Q: The target is ribosomal silencing factor RsfS from Prevotellaceae: MTKDLIDIIIEAIQDKKGRNIVVADLTPILTASTDAFVICTANSPAQMESIVDNIENLARTKLGERPGGVAGRAGAQWVAIDFGNVMVHVFLPEVREFYDLEHLWSDAALTEIADLD
The starting binder is a nanobody, numbered sequentially along its chain: EVKLVESGGGLVQPGGSLRLSCAASGGSGNIDTMGWYRQTPGKQRDLVADIKTTGKTLYGDSVKGRFTISRDNTKNTVYLQMNSLKPEDTAVYYCARLLVSFDESGFTMDYYWGQGTQVTVSS

Backbone model:
């Protein structure tokens, strides 16, 4: 279930201190094959790997969900995790600004998730 | 089919300059960035520089002010001018291209890597 998966992804990101979590609802975009993006910031390649690993682990252990693919691990600047209905995007801070993925879709509904302290 | 053809590496003395080039063929995407990463043995690849088709650039902290990336969209070729080279710039430099597409076929994100070219800065 997409909502349950998004909730687990947010938990996994927050567990590893990922920040600036944004959920982009793509359902208003009729040509989109994915229902949502979850976008967050990691402050280092090491933290990025930790976040990505935790997302995979919690999705598997709590929901039995495995991604169909993961892109970007080798460069460790932007990693995308494709669960089908949901994609997760983990960026380094400057890389997030550089690609500006959130503004690629003017019609997407964006929800900011408060960072945990 | 995406191909990346790199050139320009070599041996240079500290303070010297080199120019790398990378010509891309094939492929397209809503986001199309090209640039360079570098890697020393036992370490992760580090971003050196990236550039969008719009000309927007991103540089790694250790090369800002010394390296300049540029892009010729008509030739689909990127150039890295490396000035004031230091021994710590010694690495294998990989041309990289990221193609991201979003359409009714879905979201795709594909990284492509060149074969790598050695840059050695040594007296």
């Amino acid at each position: 279930m997409t909502k349950d998966l998004i909730d687990i992804i947010i938990e996994a990101i927050q567990d590893k201190k990922g920040r600036n979590i944004v959920v982009a609802d793509l359902t208003p975009i009729l040509t989109a094959s994915t229902d949502a993006f979850v976008i967050c910031t990691a402050n280092s390649p090491a933290q990025m790997e930790s976040i990505v690993d935790n997302i995979e682990n919690l999705a598997r252990t709590k929901l039995g969900e495995r991604p169909g693919g993961v892109a970007g691990r080798a460069g460790a600047q932007w990693v995308a995790i494709d669960f089908g209905n949901v994609m997760v995007h983990v960026f380094l801070p400057e890389v997030r600004e550089f690609y500006d993925l959130e503004h690629l879709w003017s019609d997407a509904a964006l929800t900011e998730i408060a960072d945990l302290d | 089919e995406v191909k990346l053809v790199e050139s320009g590496g070599g041996l240079v003395q500290p303070g010297g300059s080199l120019r790398l080039s990378c010509a891309a063929s094939g492929g397209s995407g809503n986001i199309d960035t090209m640039g360079w990463y570098r890697q020393t043995p036992g370490k992760q690849r580090d971003l050196v520089a990236d550039i969008k088709t719009t000309g927007k650039t991103l540089y790694g902290d250790s090369v800002k002010g010394r390296f300049t990336i540029s892009r010729d969209n008509t030739k689909n070729t990127v150039y890295l001018q490396m000035n004031s080279l230091k021994p710590e710039d010694t690495a294998v430099y990989y041309c990289a291209r990221l193609l991201v597409s979003f359409d009714e076929s879905g979201f795709t994100m594909d990284y492509y890597w060149g074969q790598g070219t050695q840059v050695t800065v040594s007296s």

A: Every structure and effect on binding described here comes from a prediction, not a laboratory measurement.

Q: Does K56Y/M109I leave binding intact?

A: No, it is predicted to impair binding severely. In the starting design, our reference, Lys56 in CDR2 hydrogen-bonds to the backbone of target Glu97 and rests against Phe98, while Met109 in CDR3 lies on target Ala71 and Trp78. The mutant has no reliable modelled placement. Two flexible side chains become stiffer ones that may fit poorly, but neither swap can be blamed alone.

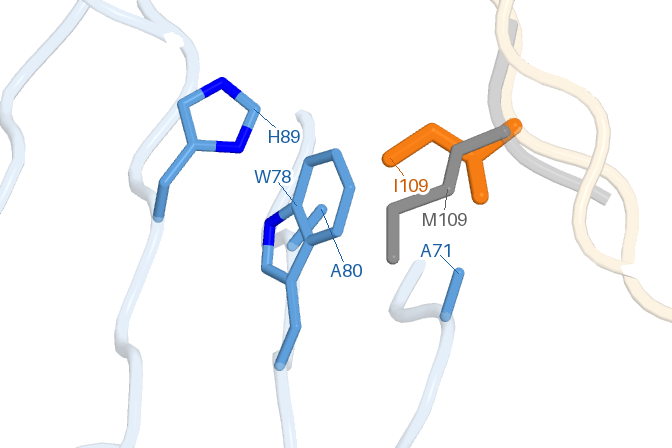
M109I is overlaid on the reference pose near target Ala71 and Trp78, with the old side chain gray, the new one orange and target residues blue. These views use one predicted model apiece and draw its polar contacts as dashes; a bond that most other predictions lack is treated as absent in the text.

Q: Does L58F/F102W lose or gain affinity relative to the reference?

A: It loses a great deal of predicted affinity. Binder Leu58 in CDR2 sits against target Glu94, Val95 and Phe98, and binder Phe102 in CDR3 meets target Trp105. Both swaps add bulk, so crowding is plausible, although the new complex is too uncertain to show it.

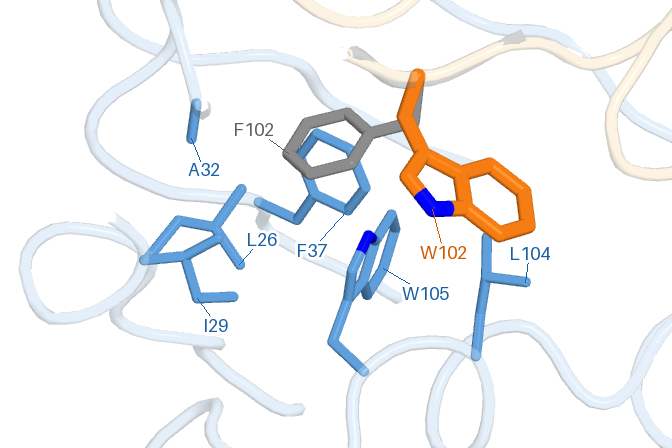
F102W is overlaid on the reference pose near target Leu104 and Trp105.

Q: Is I51W/Y111F going to bind the target worse?

A: Yes, far worse in the prediction, with no dependable pose. Binder Ile51 in CDR2 only grazes target Phe98, and Tyr111 in CDR3 lies against target Gly72. Tryptophan might disturb the nanobody's own packing, or the tyrosine hydroxyl might matter, but these sparse contacts don't explain the loss.

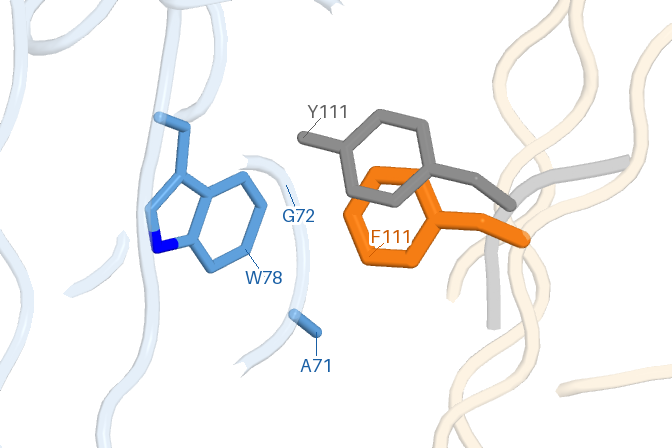
Y111F is overlaid on the reference pose near target Ala71, Gly72 and Trp78.

Q: Does T57W/F107I enhance binding?

A: No, it reduces predicted binding. Phe107 in CDR3 reaches Phe37, Met87 and His89 on the target's strands, whereas isoleucine keeps only Met87. Binder position 57 in CDR2 just brushes target Phe98 with either side chain. The lost ring is therefore the likelier cause, though the pairing leaves that unproven.

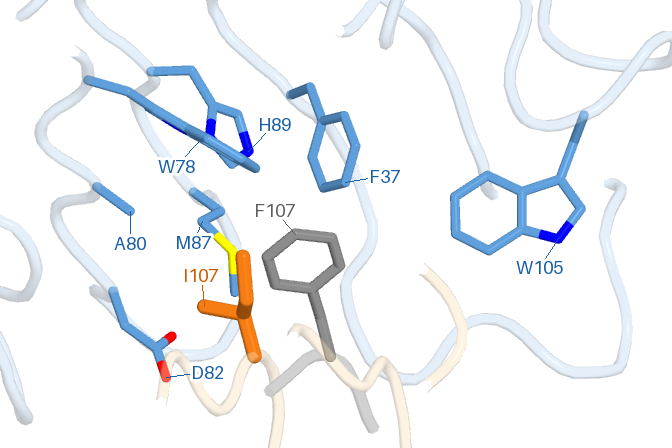
F107I is shown among target Phe37, Met87 and His89.

Q: Should F107W/Y111T be considered a gain-of-binding mutant?

A: No, it is expected to lose binding heavily, and its position on the target is unresolved. Tryptophan may be too large for the space binder Phe107 fills beside target Phe37, Met87 and His89. Threonine may also be too short to replace binder Tyr111 against target Gly72.

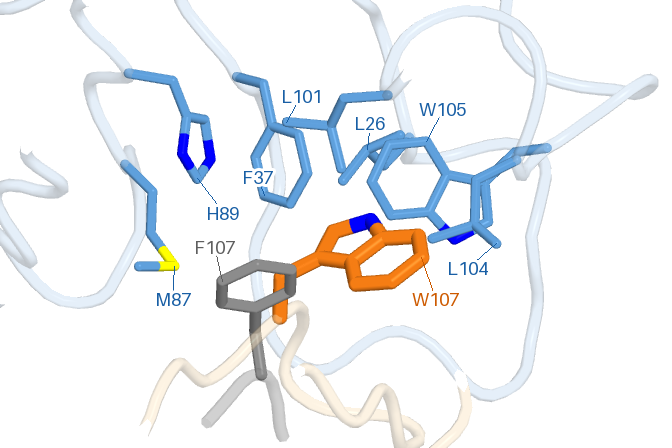
F107W is overlaid on the reference pose near target Phe37, Met87 and His89.

Q: Does binding get worse or better with L58F/E104L?

A: Much worse, the prediction suggests. Binder Glu104 in CDR3 only skims target Thr31 and Ser33, while binder Leu58 rests on the target helix carrying Phe98. No trustworthy pose emerges. Both mutants containing L58F fare badly, hinting that a ring fits poorly there, though each includes another swap.

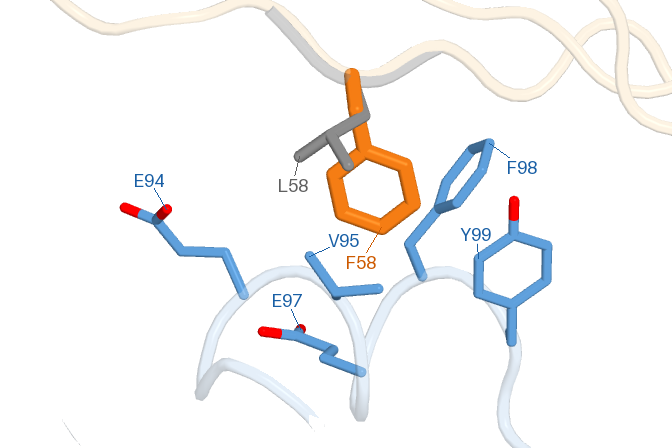
L58F is overlaid on the reference pose near target Glu94, Val95 and Phe98.

Q: Does L58A/M109R leave binding intact?

A: No, computed binding is badly impaired, and the new contacts can't be read reliably. Alanine removes most of the side chain that meets target Val95 and Phe98. Arginine brings a charge to where binder Met109 covers target Ala71 and Trp78, and burying an unpaired charge is generally costly. Either could be responsible.

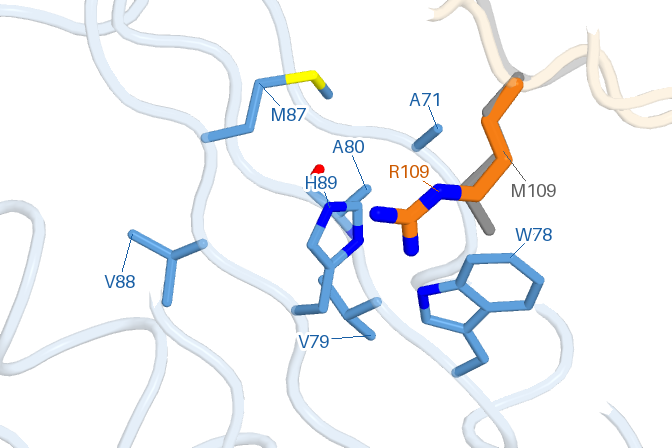
M109R is overlaid on the reference pose near target Ala71, Trp78 and Ala80.

Q: Does F102Y/S105D lose or gain affinity?

A: It gains a great deal of predicted affinity and becomes the reference, with both swaps carried forward. Binder Tyr102 keeps the phenylalanine's contact with target Trp105 and adds the neighbouring Leu104. The binder's own position 105, also in CDR3, makes no lasting contact as serine or aspartate. Broader aromatic packing on this target loop may explain the gain, but an indirect contribution from the aspartate remains possible.

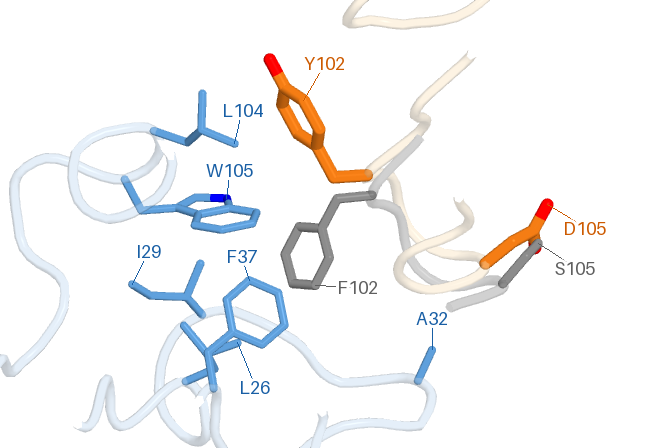
F102Y/S105D is shown with target Phe37, Leu104 and Trp105.

Q: Is L58I/E104F going to bind worse than this new reference?

A: Yes, it is modelled as far worse, without a settled pose. In the reference, binder Leu58 touches target Val95 and Phe98, and binder Glu104 has no consistent partner. Isoleucine branches closer to the backbone and may meet the helix awkwardly, while phenylalanine may leave a greasy ring exposed.

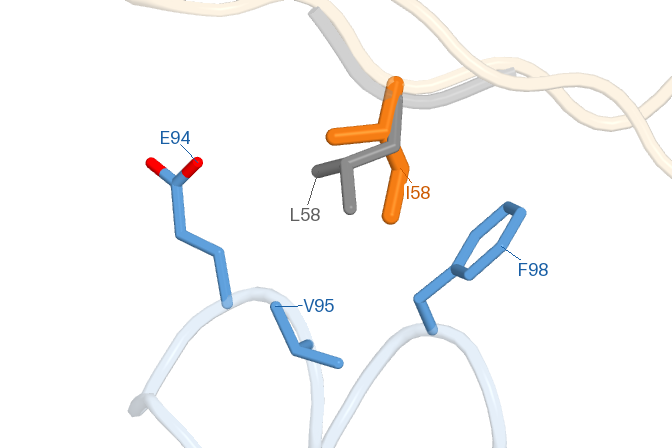
L58I is overlaid on the reference pose near target Val95 and Phe98.

Q: Does K56R/L58Q enhance binding?

A: No, it sharply reduces predicted binding and leaves the arrangement uncertain. Binder Lys56 and Leu58 both lean on target Phe98, with the leucine also reaching Val95. Arginine keeps the charge but has a broader tip, and glutamine puts a polar amide on a hydrophobic patch. Every replacement of Leu58 so far accompanies a large loss, though never as a lone swap.

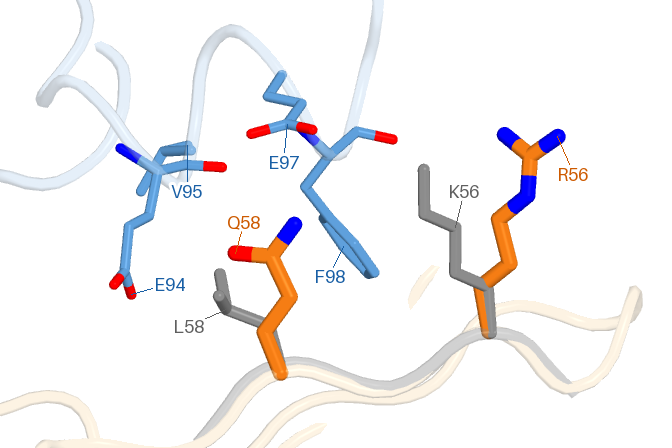
K56R/L58Q is overlaid on the reference pose near target Val95, Glu97 and Phe98.

Q: Should K52N/F107A count as a gain-of-binding mutant?

A: No, it shows a large computed loss. Binder Lys52 in CDR2 touches target Phe98 and Tyr99 and hydrogen-bonds to the Phe98 backbone; asparagine retains only the packing against Phe98. Binder Phe107 nestles among target Phe37, Trp78, Met87, His89, Leu101 and Trp105, of which alanine reaches only Met87.

The pose also shifts. Binder Tyr102 picks up target Phe37, and binder Asp103 gains a backbone hydrogen bond with target Ser33, but framework Tyr37 and Leu47 leave the target loop carrying Gly75 and Gln77. Emptying the aromatic pocket plausibly drives much of this.

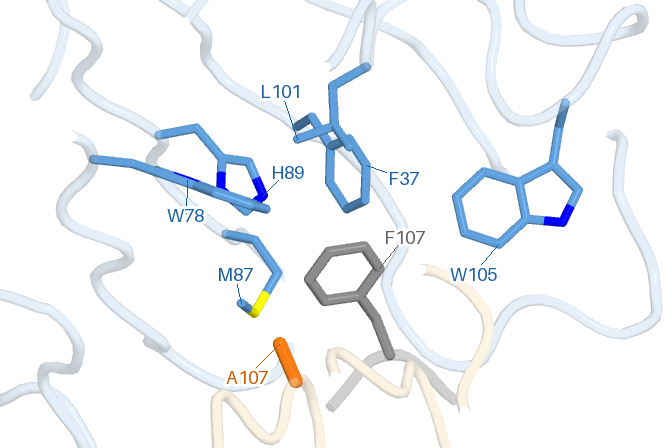
F107A is shown among target Phe37, Trp78, Met87 and His89.

Q: Does binding get worse or better with K52L/G106N?

A: Better, according to the prediction, so both swaps enter the reference. Binder Leu52 still meets target Phe98 and Tyr99, although the lysine's hydrogen bond goes and binder Thr33 loses touch with Phe98. Position 106 in CDR3 only grazes target Ser33 before and after. An uncharged side chain may be easier to bury beside those rings, but the contacts alone don't account for the gain.

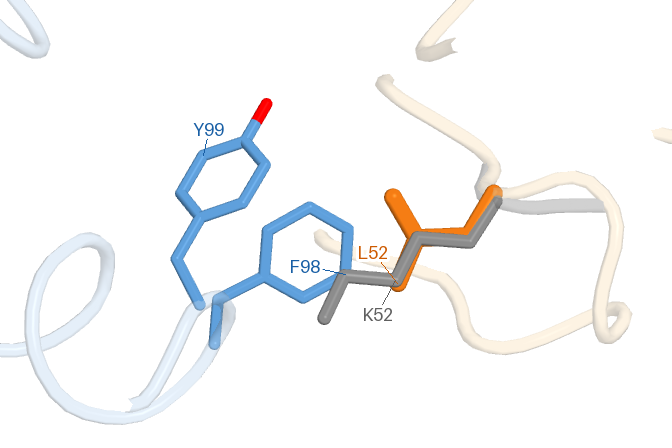
K52L is shown beside target Phe98 and Tyr99.

Q: Does L52Y/L98F leave binding intact?

A: No, modelled binding is severely impaired, with no convincing placement. Binder Leu52 lies on target Phe98 and Tyr99, and binder Leu98 in CDR3 bridges target Trp78 and Tyr99. Larger, rigid rings may overcrowd a surface that is already aromatic.

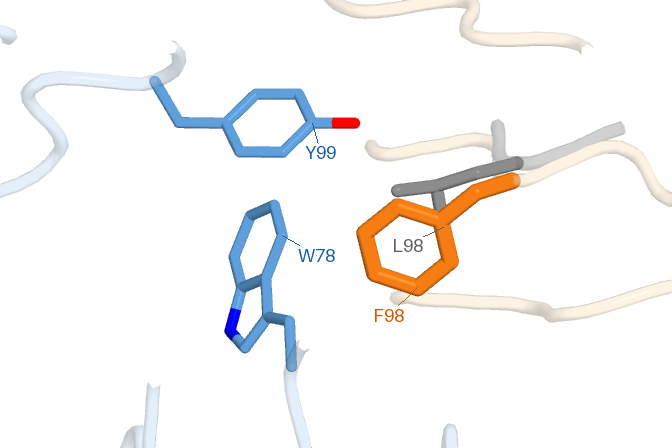
L98F is shown beside target Trp78 and Tyr99.

Q: Does T33V/Y102L lose or gain affinity?

A: Predicted affinity falls steeply. Thr33 in CDR1 hydrogen-bonds to target Tyr99; valine has a similar shape and keeps the packing but cannot make that bond. Leucine at binder position 102 loses target Trp105 and scarcely reaches Leu104. Each swap removes an interaction, so both may contribute.

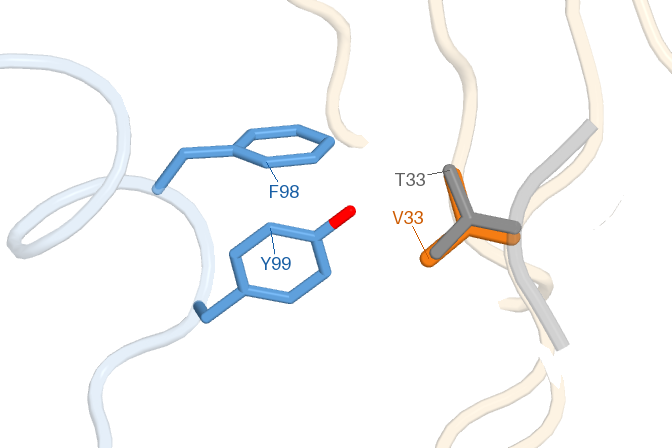
T33V is shown beside target Phe98 and Tyr99.

Q: Is L52A/N106G going to bind worse?

A: No, it is expected to bind about equally, and the reference keeps Leu52 and Asn106. Alanine loses target Tyr99 and only brushes Phe98, which also loses its contact with binder Asp50. Binder position 106 stays marginal against target Ser33. Because glycine is restored, this mutant differs from the earlier Lys52 reference only by its alanine. That suggests shedding the lysine matters more than the leucine's packing.

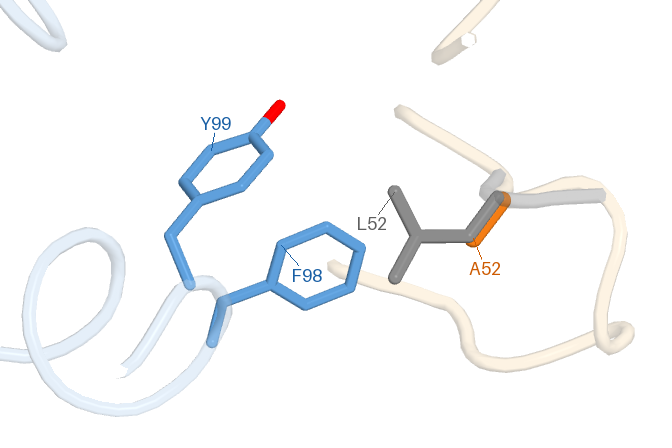
L52A is shown beside target Phe98 and Tyr99.

Q: Does L52M/E104N enhance binding?

A: Yes, it enhances predicted binding and becomes the reference. Binder Met52 touches target Phe98 and Tyr99 as leucine does, while binder Asn104 gives up the glutamate's contact with target Thr31. Flexible methionine may settle better against the rings, or removing a negative charge may help. The contacts don't decide between these.

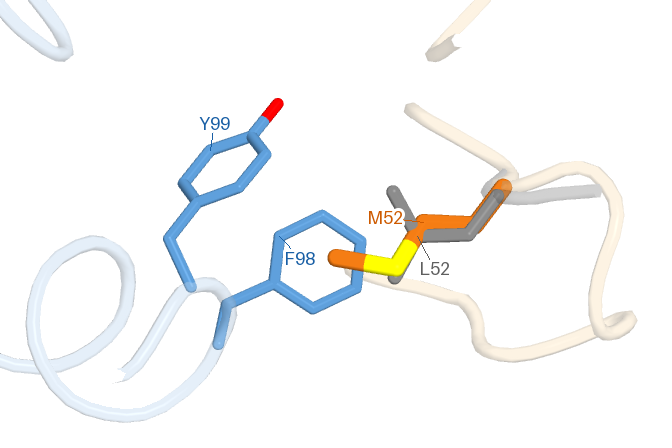
L52M is shown beside target Phe98 and Tyr99.

Q: Should L98Y/M109L be considered a gain-of-binding mutant?

A: No, it loses binding in the prediction, so the reference stands. Binder Tyr98 keeps target Trp78 but loses Tyr99, whereas binder Leu109 preserves the methionine's contacts with target Trp78 and Ala80. Binder Tyr111 also loses its packing on target Ala71 and Gly72 and its hydrogen bond to the Trp78 backbone, suggesting that the swaps disturb the neighbouring part of CDR3.

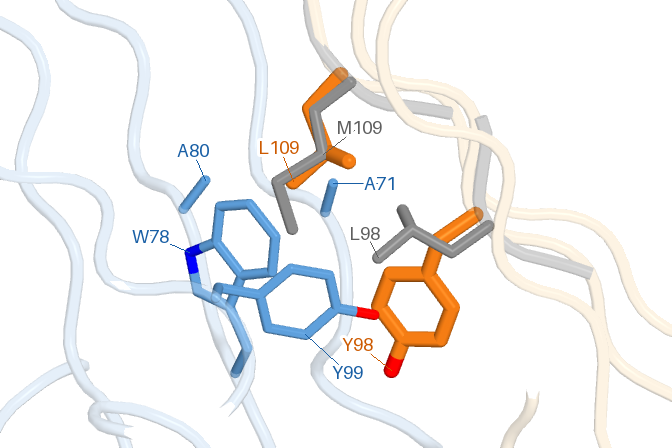
L98Y/M109L is shown with target Ala71, Trp78, Ala80 and Tyr99.

Q: Which design is best overall?

A: The one carrying K52M/F102Y/E104N/S105D/G106N, which has a confidently modelled interface and is predicted to bind far better than the start: EVKLVESGGGLVQPGGSLRLSCAASGGSGNIDTMGWYRQTPGKQRDLVADIMTTGKTLYGDSVKGRFTISRDNTKNTVYLQMNSLKPEDTAVYYCARLLVSYDNDNFTMDYYWGQGTQVTVSS

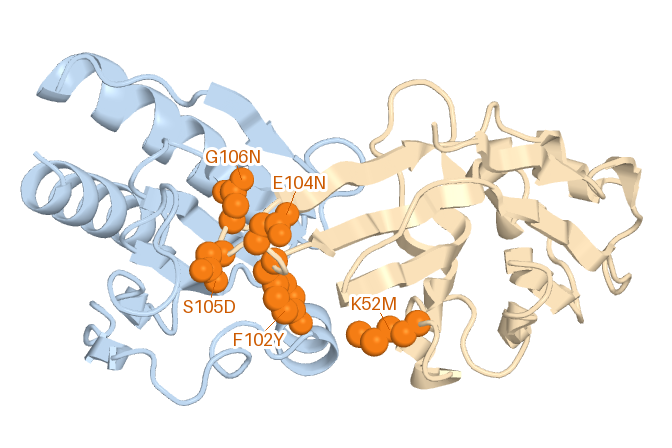
The whole final complex is shown with the target pale blue, the binder pale orange and the side chains that differ from the start as orange spheres.

Q: What does this target want from a binder?

A: The predictions favor closely fitted cover for its aromatic residues. In CDR3, that means Phe107 in the pocket around target Phe37, Met87 and His89, and Tyr102 against target Leu104 and Trp105. The binder's nonaromatic, hydrophobic Leu98, Val100 and Met109 surround target Trp78, with binder Tyr111 bonding to its backbone.

Along the target helix bearing Phe98 and Tyr99, they favor leucine at binder position 58, an uncharged residue such as methionine at 52, and hydrogen bonds from Thr33 and Lys56. In the final model, binder Asn106 also bonds to target Ser33, framework Lys64 forms a salt bridge with target Glu94, and framework Tyr37, Leu47 and Trp113 cover the target loop from Ala74 to Gln77.

They disfavor resizing binder Phe107, replacing Leu58, putting rings at 98 or a charge at 109, and removing the Thr33 hydroxyl or the ring at 102. Since the swaps come in pairs, each of these single-position preferences remains an inference.